Interviewer: How does an antibody grip a largely helical surface where lysines and glutamates mingle with asparagines, threonines and histidines? That is the problem posed by this DUF4287 domain-containing protein from Bacteroidota.

The target is: MDKALKTMIDNMPKNTGKSLAEWKKLLEEKSFAKHSEGVKYLKTEHNVTHGFANTIVTLSKDQDNSSEDLIENQYNGK

The starting antibody Fv is: VH: QVQLVQSGAEVKKPGASVKVSCKASGYTFTDYNIHWVRQAPGQGLEWMGWISRSGEYNNYAQKFQGRVTMTRDTSISTAYMELSRLRSDDTAVYYCARKDIGDDDSDDGGLQYWGQGTLVTVSS VL: DIQMTQSPSSLSASVGDRVTITCRASQSVFYNVNWYQQKPGKAPKLLIYAASKLQSGVPSRFSGSGSGTDFTLTISSLQPEDFATYYCQQQEFLPWTFGQGTKVEIK

The predicted pose of the binder on its target:
Amino acid sequence: MDKALKTMIDNMPKNTGKSLAEWKKLLEEKSFAKHSEGVKYLKTEHNVTHGFANTIVTLSKDQDNSSEDLIENQYNGK
Amino acid sequence: QVQLVQSGAEVKKPGASVKVSCKASGYTFTDYNIHWVRQAPGQGLEWMGWISRSGEYNNYAQKFQGRVTMTRDTSISTAYMELSRLRSDDTAVYYCARKDIGDDDSDDGGLQYWGQGTLVTVSS
Amino acid sequence: DIQMTQSPSSLSASVGDRVTITCRASQSVFYNVNWYQQKPGKAPKLLIYAASKLQSGVPSRFSGSGSGTDFTLTISSLQPEDFATYYCQQQEFLPWTFGQGTKVEIK
Repeated sequence: MDKALKTMIDNMPKNTGKSLAEWKKLLEEKSFAKHSEGVKYLKTEHNVTHGFANTIVTLSKDQDNSSEDLIENQYNGK
Repeated sequence: QVQLVQSGAEVKKPGASVKVSCKASGYTFTDYNIHWVRQAPGQGLEWMGWISRSGEYNNYAQKFQGRVTMTRDTSISTAYMELSRLRSDDTAVYYCARKDIGDDDSDDGGLQYWGQGTLVTVSS
Repeated sequence: DIQMTQSPSSLSASVGDRVTITCRASQSVFYNVNWYQQKPGKAPKLLIYAASKLQSGVPSRFSGSGSGTDFTLTISSLQPEDFATYYCQQQEFLPWTFGQGTKVEIK
């Protein structure tokens, strides 16, 4: 896993108010057709900064994000 | 073209509440959040909080938690900030502002559009 | 809360001078710093966003630089209309915080 990406995911609850897993679940319910629509939603509805918003939308569309180096997304209860 | 027009100045006694309005025009109101910033006389700028584009979400700075309520009415393109249990150190100009999303996908914009400000004076 | 510390608190300069104002964050805010100009009785005006990007309609004599904790606003050739108070602001972490301001006066 890229160290910068791991750091962002680890800091996501503190910086955005939700874990990546929680954001992914929310975005599945919204079903945005375009990447830019999802990013705008997070920035204007949840006041998420652009870097986190872009990362969240990118990883929410990755069908295999739980099988890559995103260990924190599967069972990150700690 | 984008305008934020705020309600007029208010004079209040300690313990009262004030509700400041911010009417938006020149853009799609429900596409953007609204932030509130205040400035005590002769002092700097202080962020108070924000209300989401739908009005369902918000965050307030800790010092205002429990005293501030931010709402919006999309049918009239108007945001509101209500501050309760006023005290003399709440005397300030209160601004609403709209954050830009940025000119490209890699950046956030700043608070580009501001209301004209609403002076709230709290005195006994 | 992230403290934004501006330097200097005030300065006097002549028309045509190069003016530099600095802003230091108490922890990294990456590039998420804006600069505002405010004149008495007016709302703040956004000059710079994302540390270095010039807002549309702002004169090119204004520029911003920095990342992490150290940021600067530069006015390359001060004009009479530039006498104002300038604020930096971080928008990476809630609550958003402003620097205390830098008043620029005519010498």

Designer: Polar groups need well-placed partners to repay the water they lose. All structures and binding effects here come from computer prediction, not laboratory measurement. Numbering is sequential along each chain; antibody residues are marked heavy or light, and the reference is the best design so far.

Interviewer: What happens to predicted binding with heavy S52A, heavy E56Y and light E92Q?

Designer: It probably deteriorates. Heavy S52 hydrogen-bonds to target E45, which alanine's side chain cannot do. Tyrosine removes a negative charge near E45, and light E92 only grazes the target. No reliable pose emerges, and the blame cannot be divided.

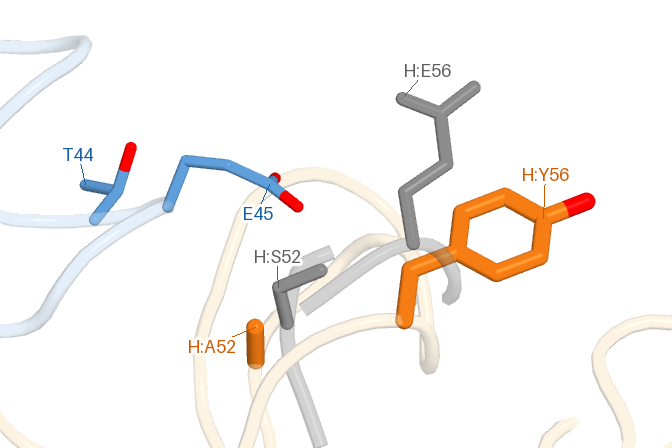
Heavy S52A and E56Y near target T44 and E45, with old side chains gray, new ones orange and target residues blue. Only one of the repeated predictions is pictured each time, with dashes for its possible hydrogen bonds; the text goes by what most predictions agree on, which may be fewer bonds.

Interviewer: Does heavy D31E outperform the reference?

Designer: No, they are predicted to perform alike. Either acid forms a salt bridge with target K40, though heavy D105 loses its backbone bond to target H50. We keep the starting design.

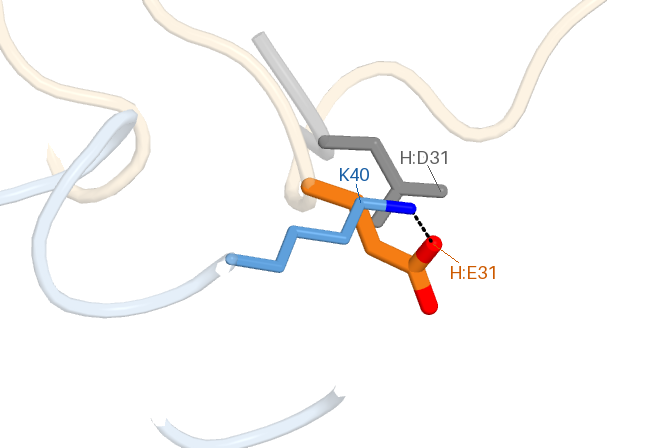
Heavy D31E beside target K40.

Interviewer: With heavy W50G, heavy Y57L and light E92K, should we expect improvement?

Designer: No, expect a decline. Both aromatics rest against target E45 and H46, with the tryptophan also reaching N47. Shrinking them plausibly removes support, but the light-chain charge reversal could also explain the uncertain pose.

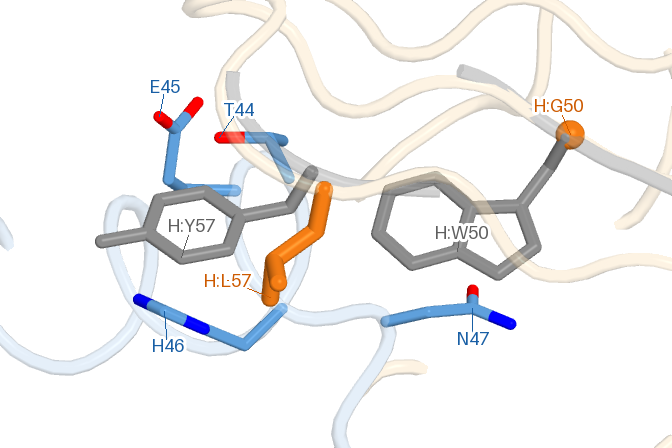
Heavy W50G and Y57L, overlaid on the earlier pose, near target T44, E45, H46 and N47.

Interviewer: Is the heavy H35Y variant predicted to bind less well than the reference?

Designer: Yes, its predicted binding is weaker. The histidine just brushes target N47, and the variant has no dependable placement. Perhaps tyrosine is too bulky here.

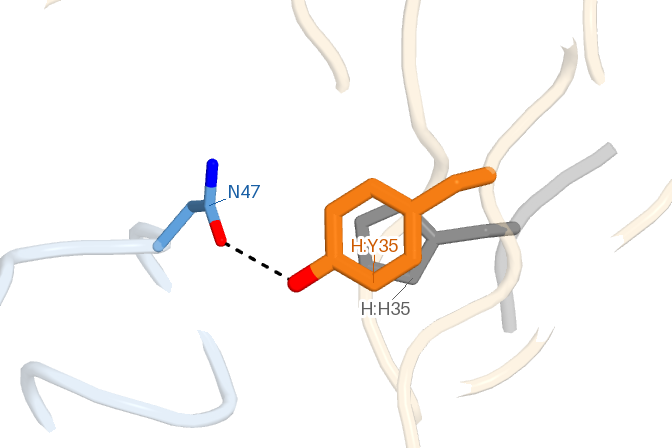
Heavy H35Y beside target N47.

Interviewer: Could heavy D107T boost predicted binding?

Designer: No, predicted binding stays level. The aspartate skims target K43 and H50, while threonine's backbone bonds to K43. Heavy R53 trades backbone bonds for a salt bridge with target E45, apparently an even exchange. The reference stands.

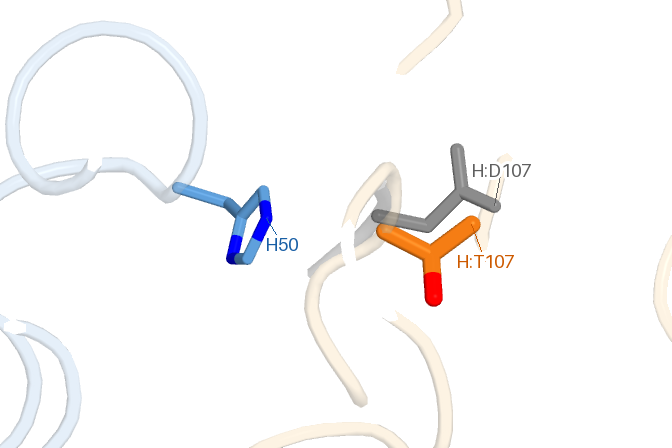
Heavy D107T near target H50.

Interviewer: What does heavy D105P do?

Designer: Predicted binding improves, making this the reference. A backbone bond to target H50 gives way to proline lying against it, and the pose shifts. Heavy D31 leaves target K40, but heavy R53 pairs with target E45, and light E92 and F93 engage target N15 and K14. Proline may stiffen the loop in a useful shape.

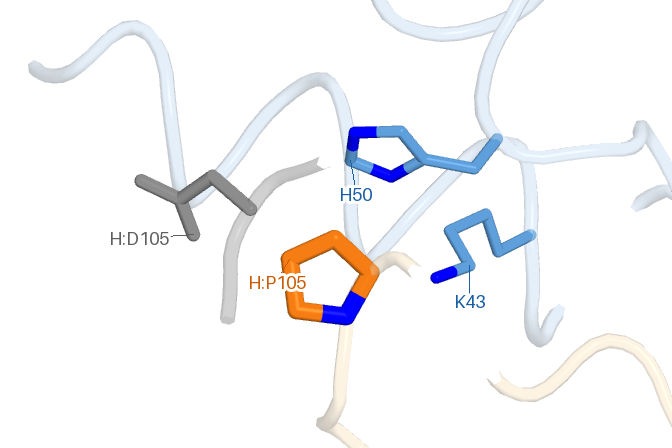
Heavy D105P near target K43 and H50.

Interviewer: Do heavy Y57H, K99F and D104N together beat that?

Designer: No, they are predicted to fall far short, with no trustworthy pose. Heavy Y57 now touches target L26, E45 and H46 and hydrogen-bonds to Y41, a reach histidine may lack. The other positions make little contact, but cannot be cleared.

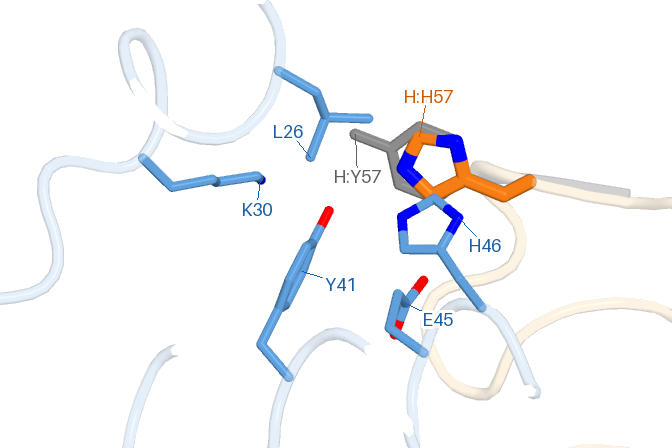
Heavy Y57H among target L26, K30, Y41, E45 and H46.

Interviewer: Should we expect light E92M to help?

Designer: No, expect a steep decline, and the pose becomes uncertain. The glutamate bonds to target N15 through its backbone, which methionine could also do, so that contact leaves the loss unexplained. The polar surroundings may disfavor a greasy side chain.

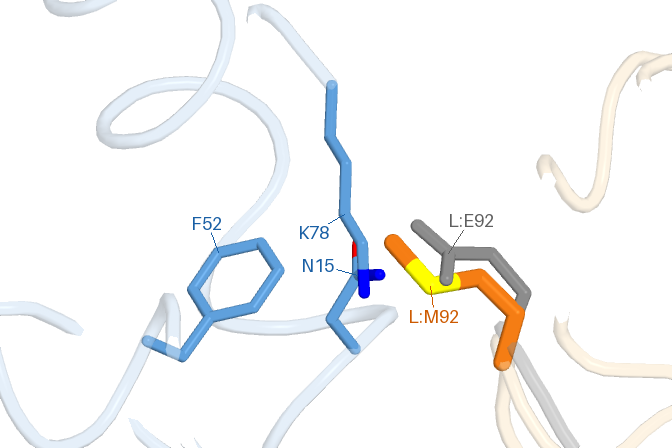
Light E92M, overlaid on the earlier pose, near target N15, F52 and K78.

Interviewer: Would heavy S52N be expected to bind less well?

Designer: Yes, that is the prediction. Asparagine keeps serine's bond to target E45 and adds one to its backbone, but heavy S54 loses its bonds to E45. The larger residue may displace its neighbor.

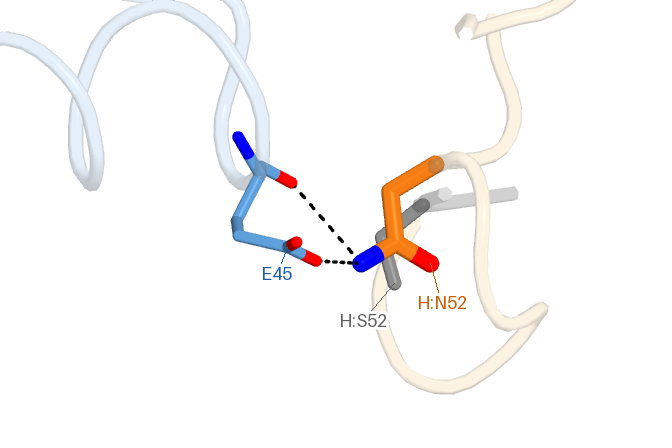
Heavy S52N beside target E45.

Interviewer: Could heavy D107T strengthen predicted binding now that the proline is present?

Designer: No, it is predicted to reduce it. Where aspartate has no lasting contact, threonine's backbone again reaches target K43. Other heavy-chain contacts form, but light E92 loses its bond to target N15, which may outweigh them.

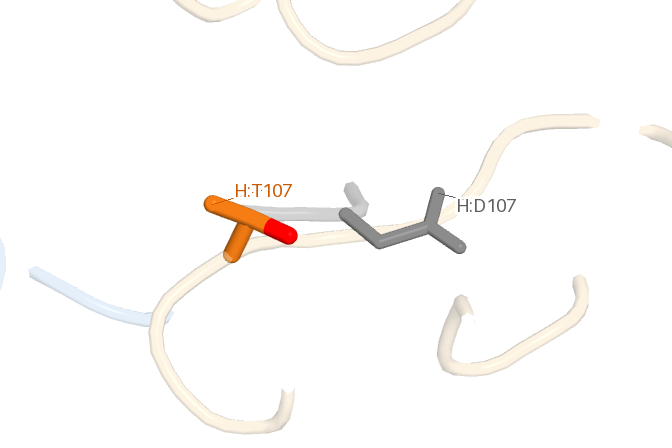
Heavy D107T, with no target residue close enough to draw.

Interviewer: What happens with heavy K99R, heavy P105I and light L94F?

Designer: Predicted binding deteriorates sharply, without a settled pose. Heavy K99 only grazes target N47, but the proline's fit against target H50 is at stake, as is light L94's contact with target K14, N15 and T16. Any of these bulkier replacements could be responsible.

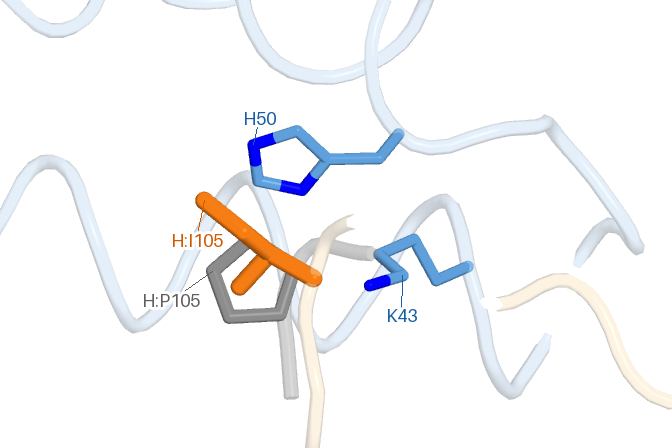
Heavy P105I, overlaid on the earlier pose, near target K43 and H50.

Interviewer: Does heavy D108K outperform the reference?

Designer: No, it is predicted to do much worse, with no clear placement. Aspartate sits against target T49 and accepts a hydrogen bond from H50's backbone. Lysine cannot accept that bond, and may meet repulsion from nearby positive charges.

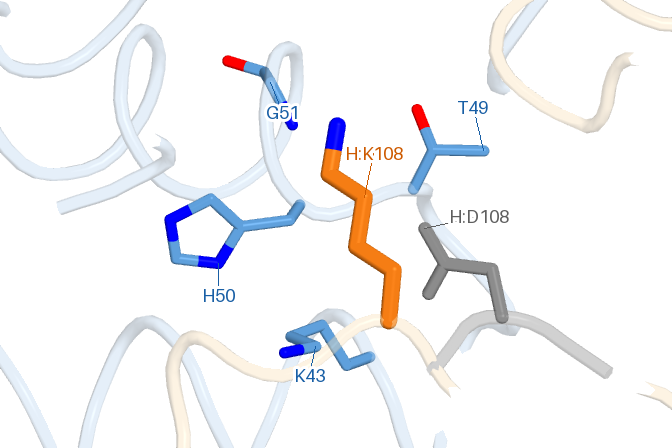
Heavy D108K near target K43, T49, H50 and G51.

Interviewer: Should heavy E56M, D103Y and D104E improve things?

Designer: No, expect a large decline and an unresolved pose. Heavy E56 skims target K30 and E45, and neither aspartate holds a steady contact, so the contacts offer little explanation.

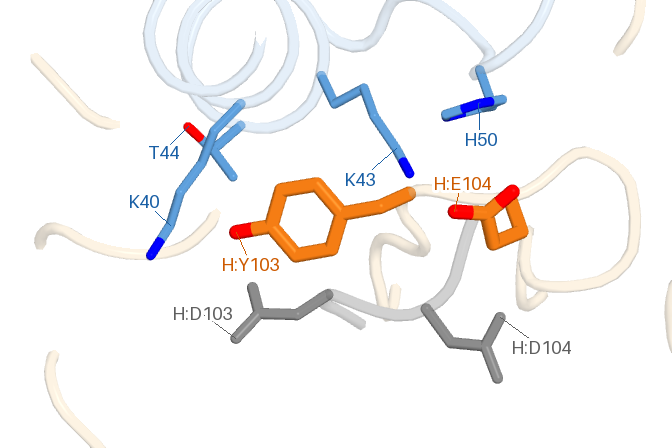
Heavy D103Y and D104E, overlaid on the earlier pose, near target K40, K43, T44 and H50.

Interviewer: Would you anticipate a loss from light K53R?

Designer: No, better binding is predicted, and it becomes the reference. Neither residue steadily touches the target, so the contacts do not explain the gain.

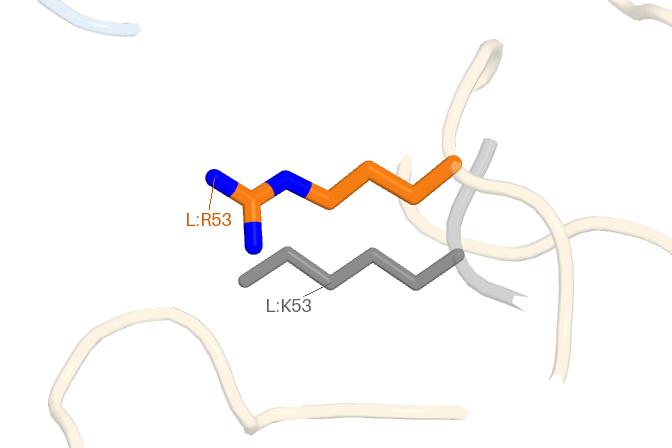
Light K53R, with no target residue close enough to draw.

Interviewer: Could heavy K99Q, D107T and D108K together boost predicted binding?

Designer: Yes, a boost is predicted, and we carry them forward. Glutamine hydrogen-bonds to target N47, which the old lysine merely brushed. Heavy K108 gives up aspartate's bond to target H50 for one to N47's backbone, while heavy T107 grazes target T49. Heavy P105 gains backbone bonds with target H50 and G51, and heavy S52 releases target E45. D107T and D108K each hurt the proline design alone, so context matters. Perhaps removing heavy K99's charge accommodates the new lysine, but no variant isolates that.

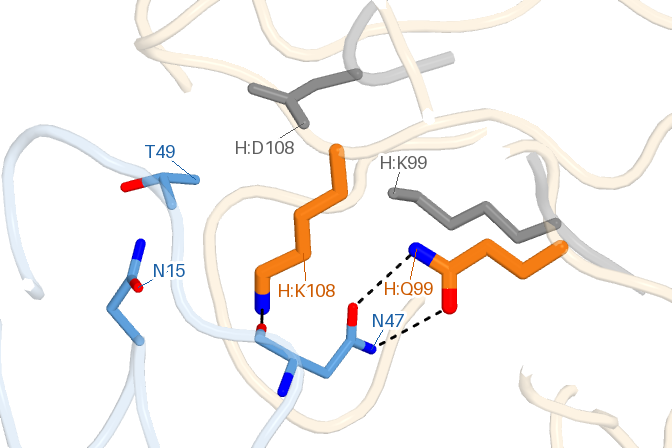
Heavy K99Q and D108K near target N15, N47 and T49, with the old binder overlaid on the new pose.

Interviewer: What comes of heavy P105A, heavy K108R and light Y31W?

Designer: Predicted binding deteriorates. Alanine keeps the contacts with target H50 and G51, and tryptophan still meets target K78. Arginine adds bonds to target N15 but no longer lies against N47. Lost proline rigidity could matter, though the changes cannot be separated.

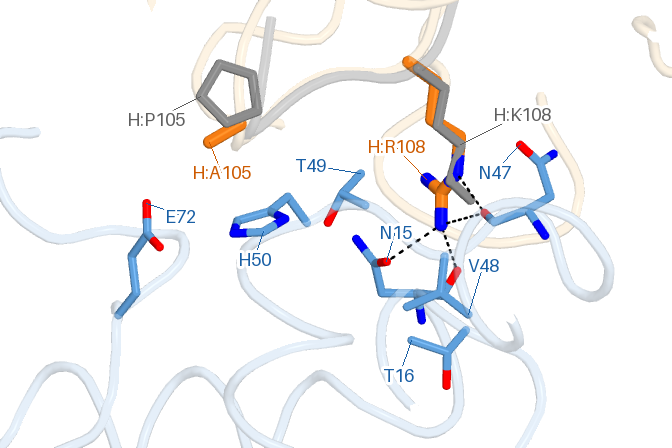
Heavy P105A and K108R near target N15, N47, T49 and H50.

Interviewer: Which design comes out best?

Designer: The one with heavy K99Q, D105P, D107T and D108K plus light K53R. It has a confidently modelled interface and is predicted to bind far better than the start.

Its sequence is: VH: QVQLVQSGAEVKKPGASVKVSCKASGYTFTDYNIHWVRQAPGQGLEWMGWISRSGEYNNYAQKFQGRVTMTRDTSISTAYMELSRLRSDDTAVYYCARQDIGDDPSTKGGLQYWGQGTLVTVSS VL: DIQMTQSPSSLSASVGDRVTITCRASQSVFYNVNWYQQKPGKAPKLLIYAASRLQSGVPSRFSGSGSGTDFTLTISSLQPEDFATYYCQQQEFLPWTFGQGTKVEIK

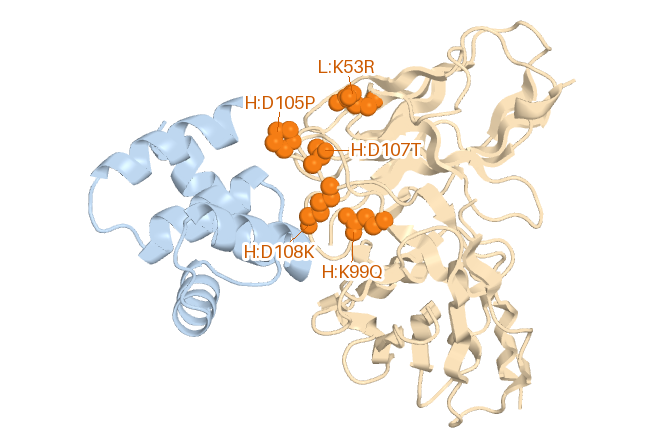
The final complex, with the target pale blue, the binder pale orange and changed side chains as orange spheres.

Interviewer: So what does this target want?

Designer: The predictions favor aromatics at heavy 50 and 57 against target H46, small polar residues at heavy 52 and 54 near target E45, and heavy R53 at target T44. They favor proline at heavy 105 against target H50, and heavy Q99 with K108 around target N47, introduced alongside heavy T107. Light E92, F93 and L94 hold the target's N11 to N15 stretch, while light F30 and Y31 offer aromatic faces to target K78.

They disfavor tyrosine at heavy 35, asparagine at heavy 52, methionine at light 92, and reversing heavy 108's charge alone. Extra hydrogen bonds do not guarantee better predicted binding, so judge each change by what its neighbors gain and lose.